# Editing a nanobody against a 4Fe4S-binding SPASM domain-containing protein

The target, a 4Fe4S-binding SPASM domain-containing protein: MTSDEKLAFIKEVYRLKKIFPELNVTTNDPLKCLFRGKNDTGKEGELVFDGCGAAVITFNVNSDGVMTPCALLDVPMMRTFSLSIEEMNEQYRNNSIVRNMLEMNLKGKCGGCHLKYQCGGCRARALIQNNDLFGEDPHCWL

The starting nanobody, numbered sequentially like the target: QVQLQESGGGLVQPGGSLRLSCAASGTPVKHLLLGWYRQAPGKERELVASIFDSGTPLYAESVEGRFTISRDNVKNTLYLQMNSLKPEDTAMYYCRDDIYDSWGQGTQVTVSS

Modelled complex:
Amino acid sequence: MTSDEKLAFIKEVYRLKKIFPELNVTTNDPLKCLFRGKNDTGKEGELVFDGCGAAVITFNVNSDGVMTPCALLDVPMMRTFSLSIEEMNEQYRNNSIVRNMLEMNLKGKCGGCHLKYQCGGCRARALIQNNDLFGEDPHCWL
Amino acid sequence: QVQLQESGGGLVQPGGSLRLSCAASGTPVKHLLLGWYRQAPGKERELVASIFDSGTPLYAESVEGRFTISRDNVKNTLYLQMNSLKPEDTAMYYCRDDIYDSWGQGTQVTVSS
């Protein structure tokens, strides 16, 4: 999928949201944040993060008990078996992937983007297509 | 069980350089998720440098361009080359593996004129 095709897809999602407001039409693609518009930042002056939640908002735990940043990312973060909730929280807070994602420590177009703290692009696409978990999202049309 | 042993800390003047080493045992470093952390007196531990199998190394903004993290899979050792050191870099430096929650004992870096 090219960046132009991604743009067309997201435009179509927003068109359908307008036509069928009673259906909750949406996408989990982080690039939807580019269609939020400059005026739609949430409450006055409040930053709204609508980007990729990998390792920060969401995570996956495999059957082996290994945590990954999301279901699409086969990148081990930590082991979880036999941990108390307190131990899990401590290890998670210290985790290098988590800390780098919280600080949006990204490279390429995403690292220099004025929407970095609202978007961040897709971490899975960055890894799969560019072999750089913290690189730019290759589907971004900007 | 993963064991991590740091070395290479010391006293250095501002502008100087140090190279920290973290020897790992019990598991090959390629199976670990390693990073360098530091803790200054009265402050919380902070992540300084990260190295991943995929992509380029990442650094805290305060050390970008001055520090270099690297890994030697043959020697099973993680390194942190610290150049252009500043008094603000004074801290206990730790090597940590996220996968097994292993911490080294730390090595002290002191930057003082």

All structures and outcomes here are computed predictions, with no experimental measurement behind them.

## p.Ser50Leu + p.Asp101Thr

This pair of edits is predicted to be severely damaging. In the starting design, the nanobody's Ser50 in CDR2 hydrogen-bonds to target Asn100, while its Asp101 in CDR3 hydrogen-bonds to target Gln91.

Leucine has no hydroxyl to offer, and threonine replaces a charged acceptor with a neutral, branched group. Either could disturb these polar pairings, but the variant cannot be placed reliably on the target, so its contacts are unknown. The starting design remains the current lead.

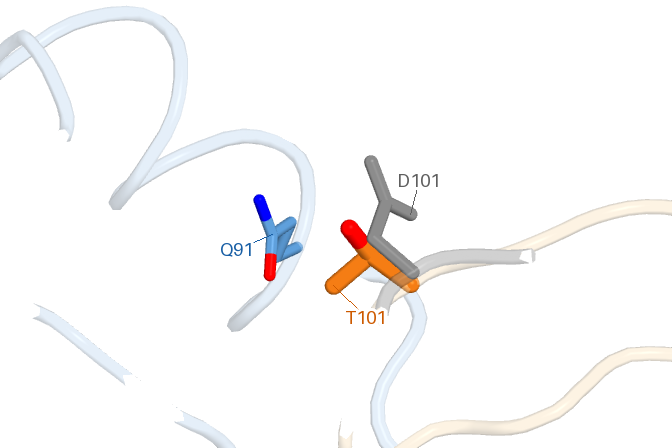
The p.Asp101Thr edit near target Gln91, overlaid on the earlier pose, with the old side chain gray, the new one orange and target residues blue. Here and below, any dashes link polar atoms that lie close in one sampled model; only those that persist from model to model count as bonds in the text.

## p.Ser50Phe + p.Gly55Ser + p.Leu58Met + p.Tyr59Asn

Together, these CDR2 edits are predicted to be damaging. Besides the Ser50 bond, the current lead uses the backbones of Gly55 and Tyr59 to bond with target Asn131 and Asn105, respectively. Its Leu58 rests against target Asn100, Asn105, Lys107 and Phe134.

No dependable binding mode emerges. Ser50 again gives way to a larger hydrophobic residue, which may suit the neighboring target amide poorly, although the other edits could also be responsible.

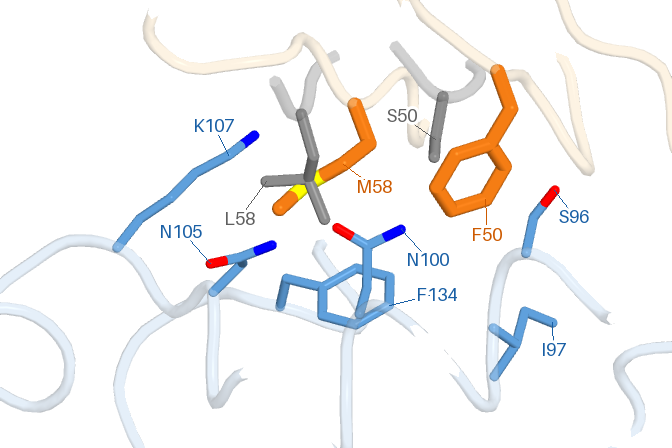
The p.Leu58Met and p.Ser50Phe edits with target Ser96, Ile97, Asn100, Asn105, Lys107 and Phe134.

## p.Leu33Ile + p.Arg96Pro + p.Tyr100Phe + p.Asp101Glu

The prediction for this combination is strongly damaging. The current lead's Leu33, in CDR1, touches target Met77 and Ile97. In CDR3, Arg96 bonds to the backbone of target Asn94, Tyr100 lies against target Arg79, and Asp101 pairs with target Gln91.

Proline is the most drastic change, since it removes arginine's hydrogen-bond donors and restricts the backbone. With the variant's placement uncertain, however, it is only a suspect.

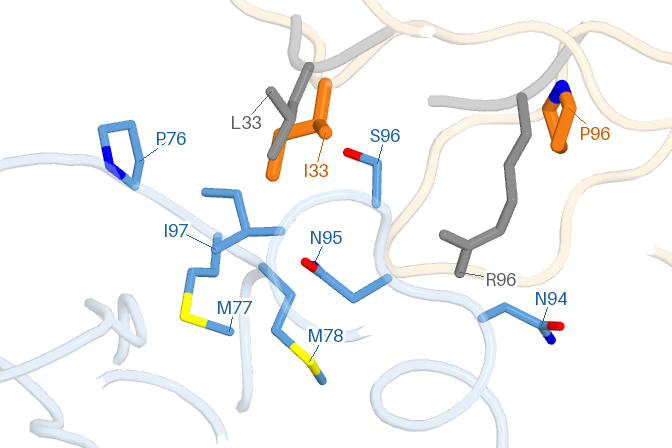
The p.Leu33Ile and p.Arg96Pro edits, overlaid on the earlier pose, near target Pro76 to Met78 and Asn94 to Ile97.

## p.Leu33Ile + p.Arg96Pro

On their own, these two edits are still predicted to be highly damaging, and again give no trustworthy pose. The previous variant's edits at nanobody positions 100 and 101 are therefore not needed for a large loss.

Isoleucine branches closer to the backbone than leucine and may fit differently against target Met77 and Ile97. Proline's side chain cannot bond to target Asn94. The two effects remain entangled, and neither edit is kept.

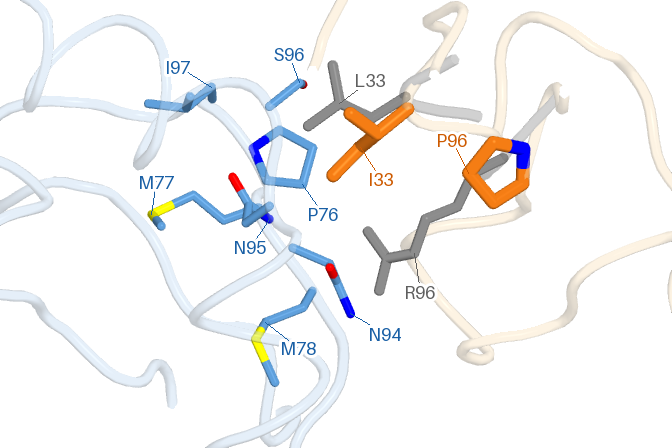
The p.Leu33Ile and p.Arg96Pro pair on the earlier pose, with target Pro76, Met77, Met78, Asn94, Asn95, Ser96 and Ile97.

## p.Ser54Phe + p.Ile99Leu

This variant is predicted to be advantageous and becomes the current lead. The nanobody's Ser54 in CDR2 touches only target Asn131, whereas Phe54 spreads across target Val75, Leu127 and Asn131 through Phe134. An aromatic ring plausibly covers hydrophobic surface that serine is too small to reach.

In CDR3, Leu99 keeps isoleucine's contacts with target Pro76 and Met77 and adds Met78, but loses touch with Arg79, including a backbone hydrogen bond. Elsewhere, the nanobody's Thr56 gains hydrogen bonds to target Lys107 while its Glu64 loses a salt bridge to that lysine. The ring is an appealing explanation, but the credit belongs to the pair.

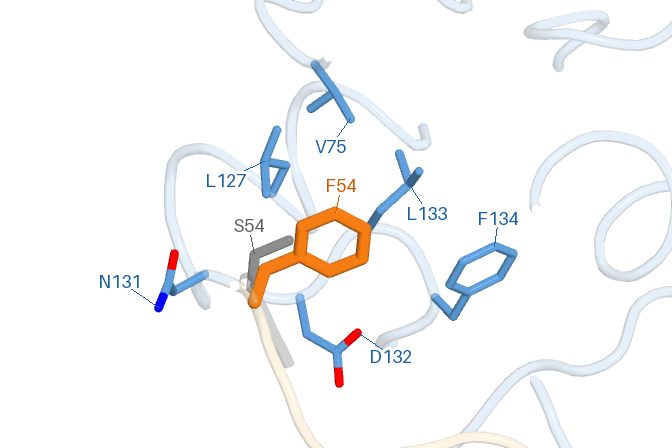
The p.Ser54Phe edit among target Val75, Leu127, Asn131, Asp132, Leu133 and Phe134.

## p.Gly55Tyr + p.Tyr100Glu

Modelling finds this pair advantageous, and both edits are carried forward. The nanobody's Gly55 bonds to the backbone of target Asn131; Tyr55 instead leans on target Leu133 and Phe134. The neighboring rings shift too, with Phe52 and Phe54 giving up contacts on that target loop and gaining them in the target's Val75 and Pro76 patch.

In CDR3, Glu100 forms a salt bridge with target Arg79, which tyrosine simply rested against. Matching that charge and broadening the aromatic coverage could both contribute.

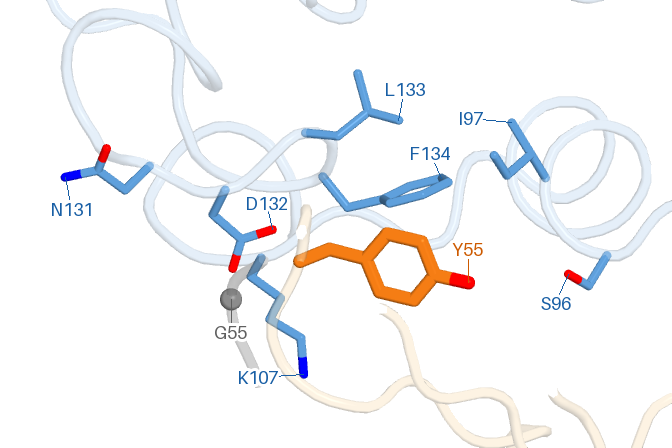
The p.Gly55Tyr edit with target Ser96, Ile97, Lys107 and Asn131 to Phe134.

## p.Leu33Met + p.Thr56Asn + p.Asp98Phe + p.Asp101Thr

These edits are predicted to be very damaging. In the current lead, Leu33 touches target Met77 and Ile97, Thr56 now bonds to target Asp132, and Asp101 touches target Gln91. Its Asp98 sits beside target Asn95 and bonds to both the side chain and backbone of target Ser96.

Phenylalanine cannot reproduce those bonds and adds bulk at a polar spot. That is one plausible cause, though the model settles on no convincing complex in which to check it.

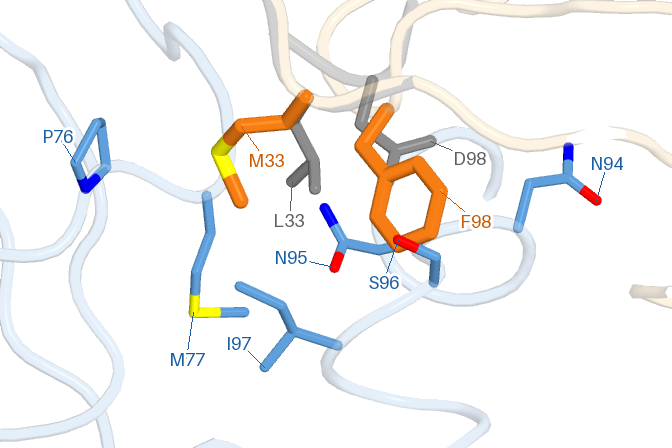
The p.Asp98Phe and p.Leu33Met edits, overlaid on the earlier pose, near target Pro76, Met77 and Asn94 to Ile97.

## p.Phe54Asn + p.Tyr55Gly

Replacing both rings is predicted to be severely damaging. The current lead's Phe54 covers target Val75, Pro76 and Leu127 and makes a backbone bond with target Leu133, while its Tyr55 covers target Leu133 and Phe134.

Asparagine is small and polar, and glycine has no side chain. The variant's position on the target is unresolved, but lost hydrophobic coverage is a reasonable inference.

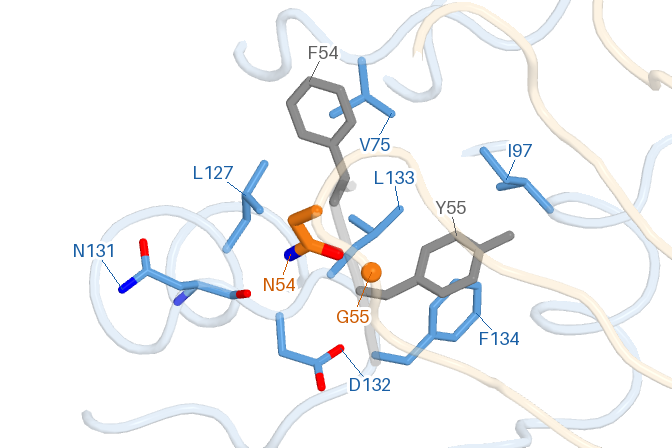
The p.Phe54Asn and p.Tyr55Gly edits, overlaid on the earlier pose, with target Val75, Ile97, Leu127 and Asn131 to Phe134.

## p.Phe54Ser + p.Tyr55Gly

Restoring the starting residues here is also predicted to be strongly damaging, and the pose is again unreliable. This nanobody differs from the start only by Leu99 and Glu100, so those CDR3 edits cannot sustain the gains alone. The CDR2 rings appear to matter, at least as a pair, and they stay in the current lead.

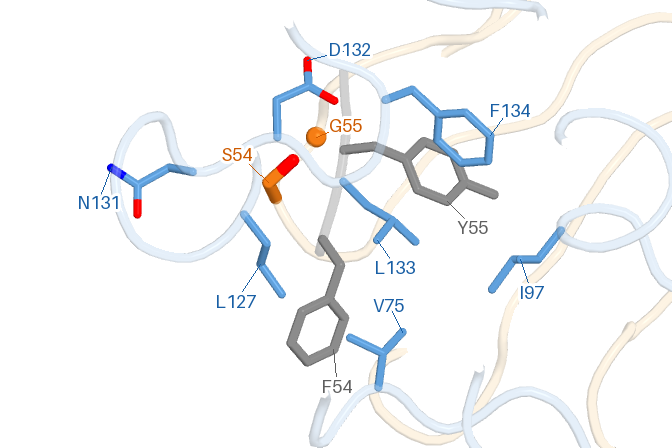
The p.Phe54Ser and p.Tyr55Gly edits, overlaid on the earlier pose, with target Val75, Ile97, Leu127 and Asn131 to Phe134.

## p.Phe52Met + p.Pro57Ile

A heavily damaging effect is predicted for these CDR2 edits. The current lead's Phe52 nestles against target Val75, Pro76 and Ile97, whereas its Pro57 only grazes target Lys107.

Methionine is hydrophobic but lacks a flat, rigid face, and replacing proline could alter the loop's shape. Phe52's broader contacts make its loss the likelier cause, though no credible pose is available to confirm this.

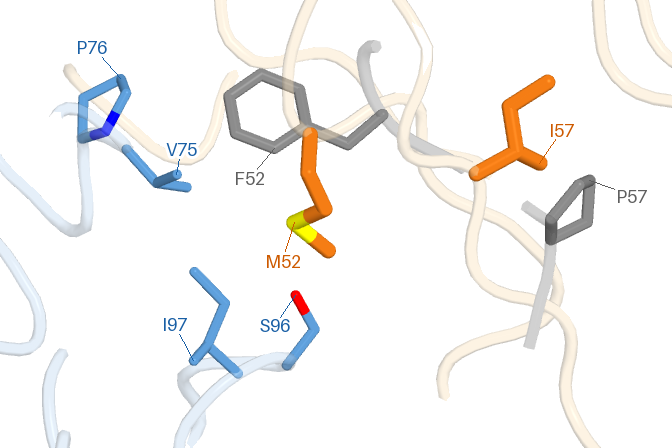
The p.Phe52Met and p.Pro57Ile edits near target Val75, Pro76, Ser96 and Ile97.

## p.Pro28Ser + p.Leu33Pro + p.Thr56Gly + p.Pro57Ala

This set is predicted to be advantageous, and all of it enters the current lead. Nanobody position 28 has no lasting target contact before or after, and Ala57 brushes target Lys107 much as proline does. Pro33 trades leucine's contacts with target Met77 and Ile97 for a faint touch on Pro76, Met77 and Ser96. Gly56 loses threonine's bond to target Asp132.

The edited residues' contacts do not explain the gain. The loops may settle differently: the nanobody's Tyr55 backbone now bonds to target Lys107, its Tyr37 rests against target Asn94, and its Leu99 moves from target Met77 to Met78.

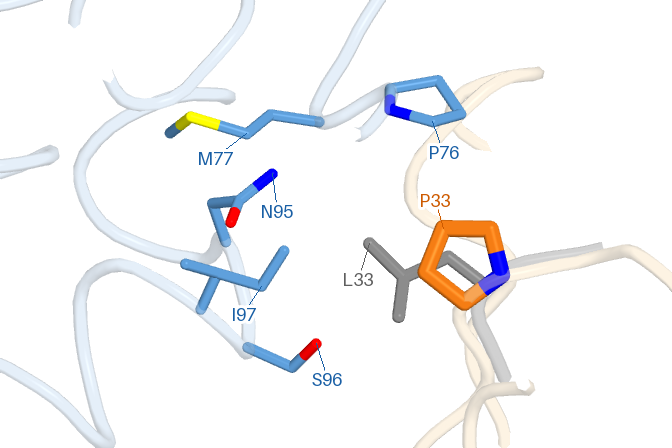
The p.Leu33Pro edit near target Pro76, Met77, Asn95, Ser96 and Ile97.

## p.Phe54Leu + p.Leu99Gly

Shrinking these side chains is predicted to be very damaging. The nanobody's Leu54 retains target Val75, Leu127 and the backbone bond to Leu133, but no longer reaches Pro76. Its Gly99 loses target Pro76 and Met78, making a backbone bond to target Gln91 instead.

Both edits thus withdraw from the same target proline. The salt bridge from the nanobody's Glu100 to target Arg79 also disappears, perhaps because glycine lets CDR3 shift.

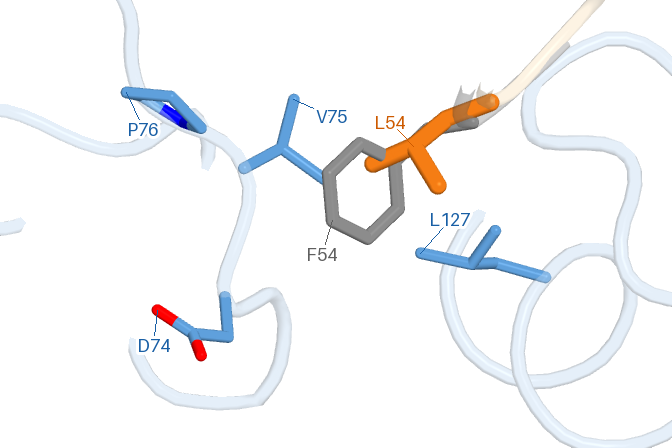
The p.Phe54Leu edit beside target Asp74, Val75, Pro76 and Leu127.

## p.Pro33Val + p.Tyr55Asn

This variant comes out as strongly damaging in the predictions. Like proline, the nanobody's Val33 only skims the target. Asn55 keeps the backbone bond to target Lys107, but exchanges tyrosine's contact with target Phe134 for a hydrogen bond to target Asp132.

The nanobody's Phe52 moves from target Pro76 toward Phe134, and its framework Tyr37 loses a contact with target Asn94 and a bond to target Ser96. The new polar bond apparently cannot offset this rearrangement.

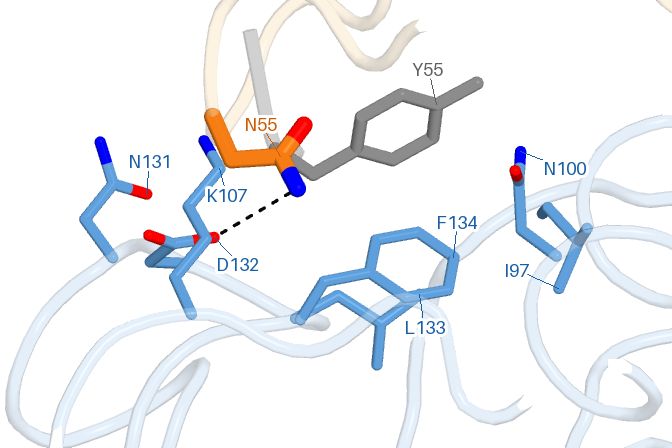
The p.Tyr55Asn edit with target Ile97, Asn100, Lys107 and Asn131 to Phe134.

## p.Pro33Leu + p.Leu34Met + p.Phe54Tyr + p.Tyr55Gly

Taken together, these edits are predicted to be severely damaging. The nanobody's Leu33 regains target Ile97, while position 34 stays out of steady contact. Tyr54 keeps target Leu127 and bonds to the backbone of Leu133, but leaves Val75 and Pro76 for Asn131 and Asp132. Gly55 makes no consistent contact.

The nanobody's Phe52 and Tyr37 change just as in the previous variant. Both variants replace Pro33 and Tyr55, suggesting that one or both help hold the current lead's arrangement.

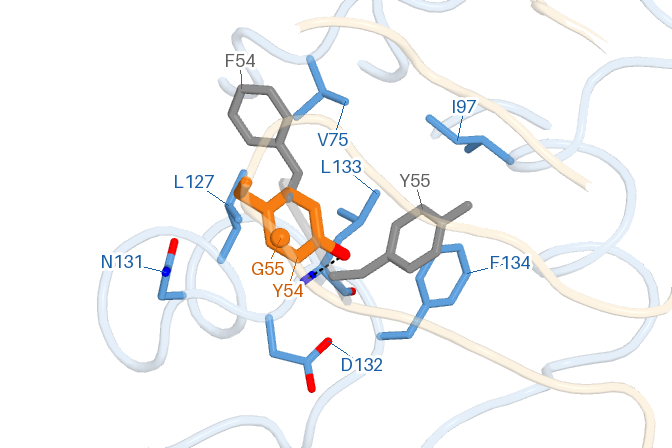
The p.Phe54Tyr and p.Tyr55Gly edits with target Val75, Ile97, Leu127 and Asn131 to Phe134.

## p.Leu99Glu + p.Asp101Phe

The computed effect of this CDR3 pair is highly damaging. Glutamate brings a charge to where the nanobody's Leu99 meets nonpolar target Pro76 and Met78. Phenylalanine removes the group with which Asp101 bonds to target Gln91. Both look like chemical mismatches, although the variant's binding mode is too uncertain to show them.

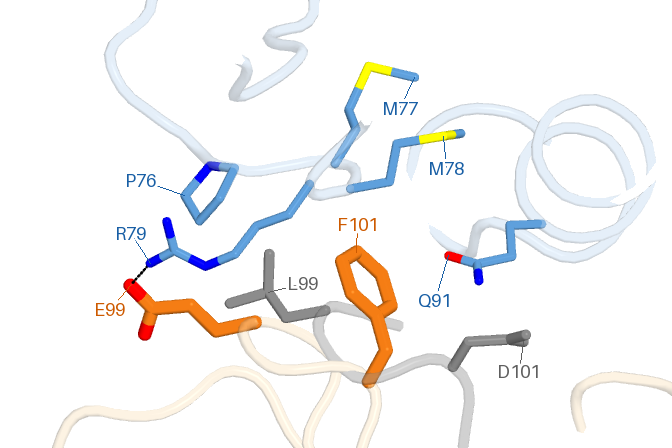
The p.Leu99Glu and p.Asp101Phe edits near target Pro76, Met77, Met78, Arg79 and Gln91.

## The final design and what the target wants

The best design carries p.Pro28Ser + p.Leu33Pro + p.Ser54Phe + p.Gly55Tyr + p.Thr56Gly + p.Pro57Ala + p.Ile99Leu + p.Tyr100Glu. It is predicted to be far better than the start, with moderate confidence in its interface.

Its sequence: QVQLQESGGGLVQPGGSLRLSCAASGTSVKHLPLGWYRQAPGKERELVASIFDFYGALYAESVEGRFTISRDNVKNTLYLQMNSLKPEDTAMYYCRDDLEDSWGQGTQVTVSS

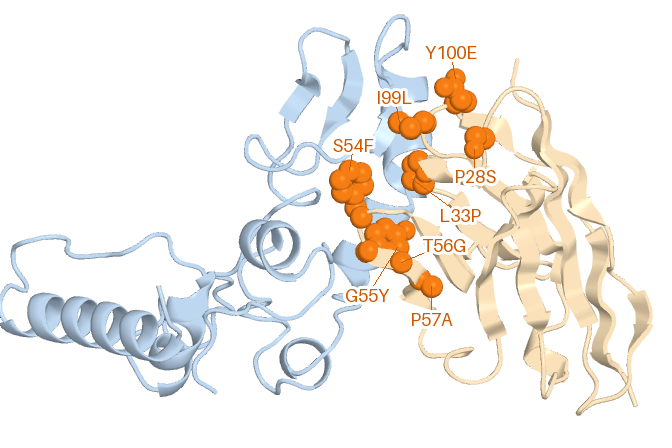
The final complex, with the target pale blue, the nanobody pale orange and side chains that differ from the start as orange spheres.

The predictions favor an aromatic CDR2, with Phe52 and Phe54 covering target Val75, Pro76, Ile97 and Leu127, and Tyr55 against target Phe134. In CDR3, they favor hydrophobic Leu99 against target Pro76 and Met78, followed by acidic Glu100 facing target Arg79.

Around that core, the models retain polar partners: the nanobody's Ser50 for target Asn100, Asp98 for target Ser96, Asp101 for target Gln91, and Tyr37 and Arg96 for target Asn94. Framework Leu47 and Trp103, along with CDR2's Leu58 and the Tyr59 backbone, round out the interface.

Because every variant combines edits, these preferences are inferences. The predictions argue against shrinking the CDR2 rings, putting glycine or an acid at nanobody position 99 or proline at 96, and placing bulky hydrophobic residues at 50, 98 or 101.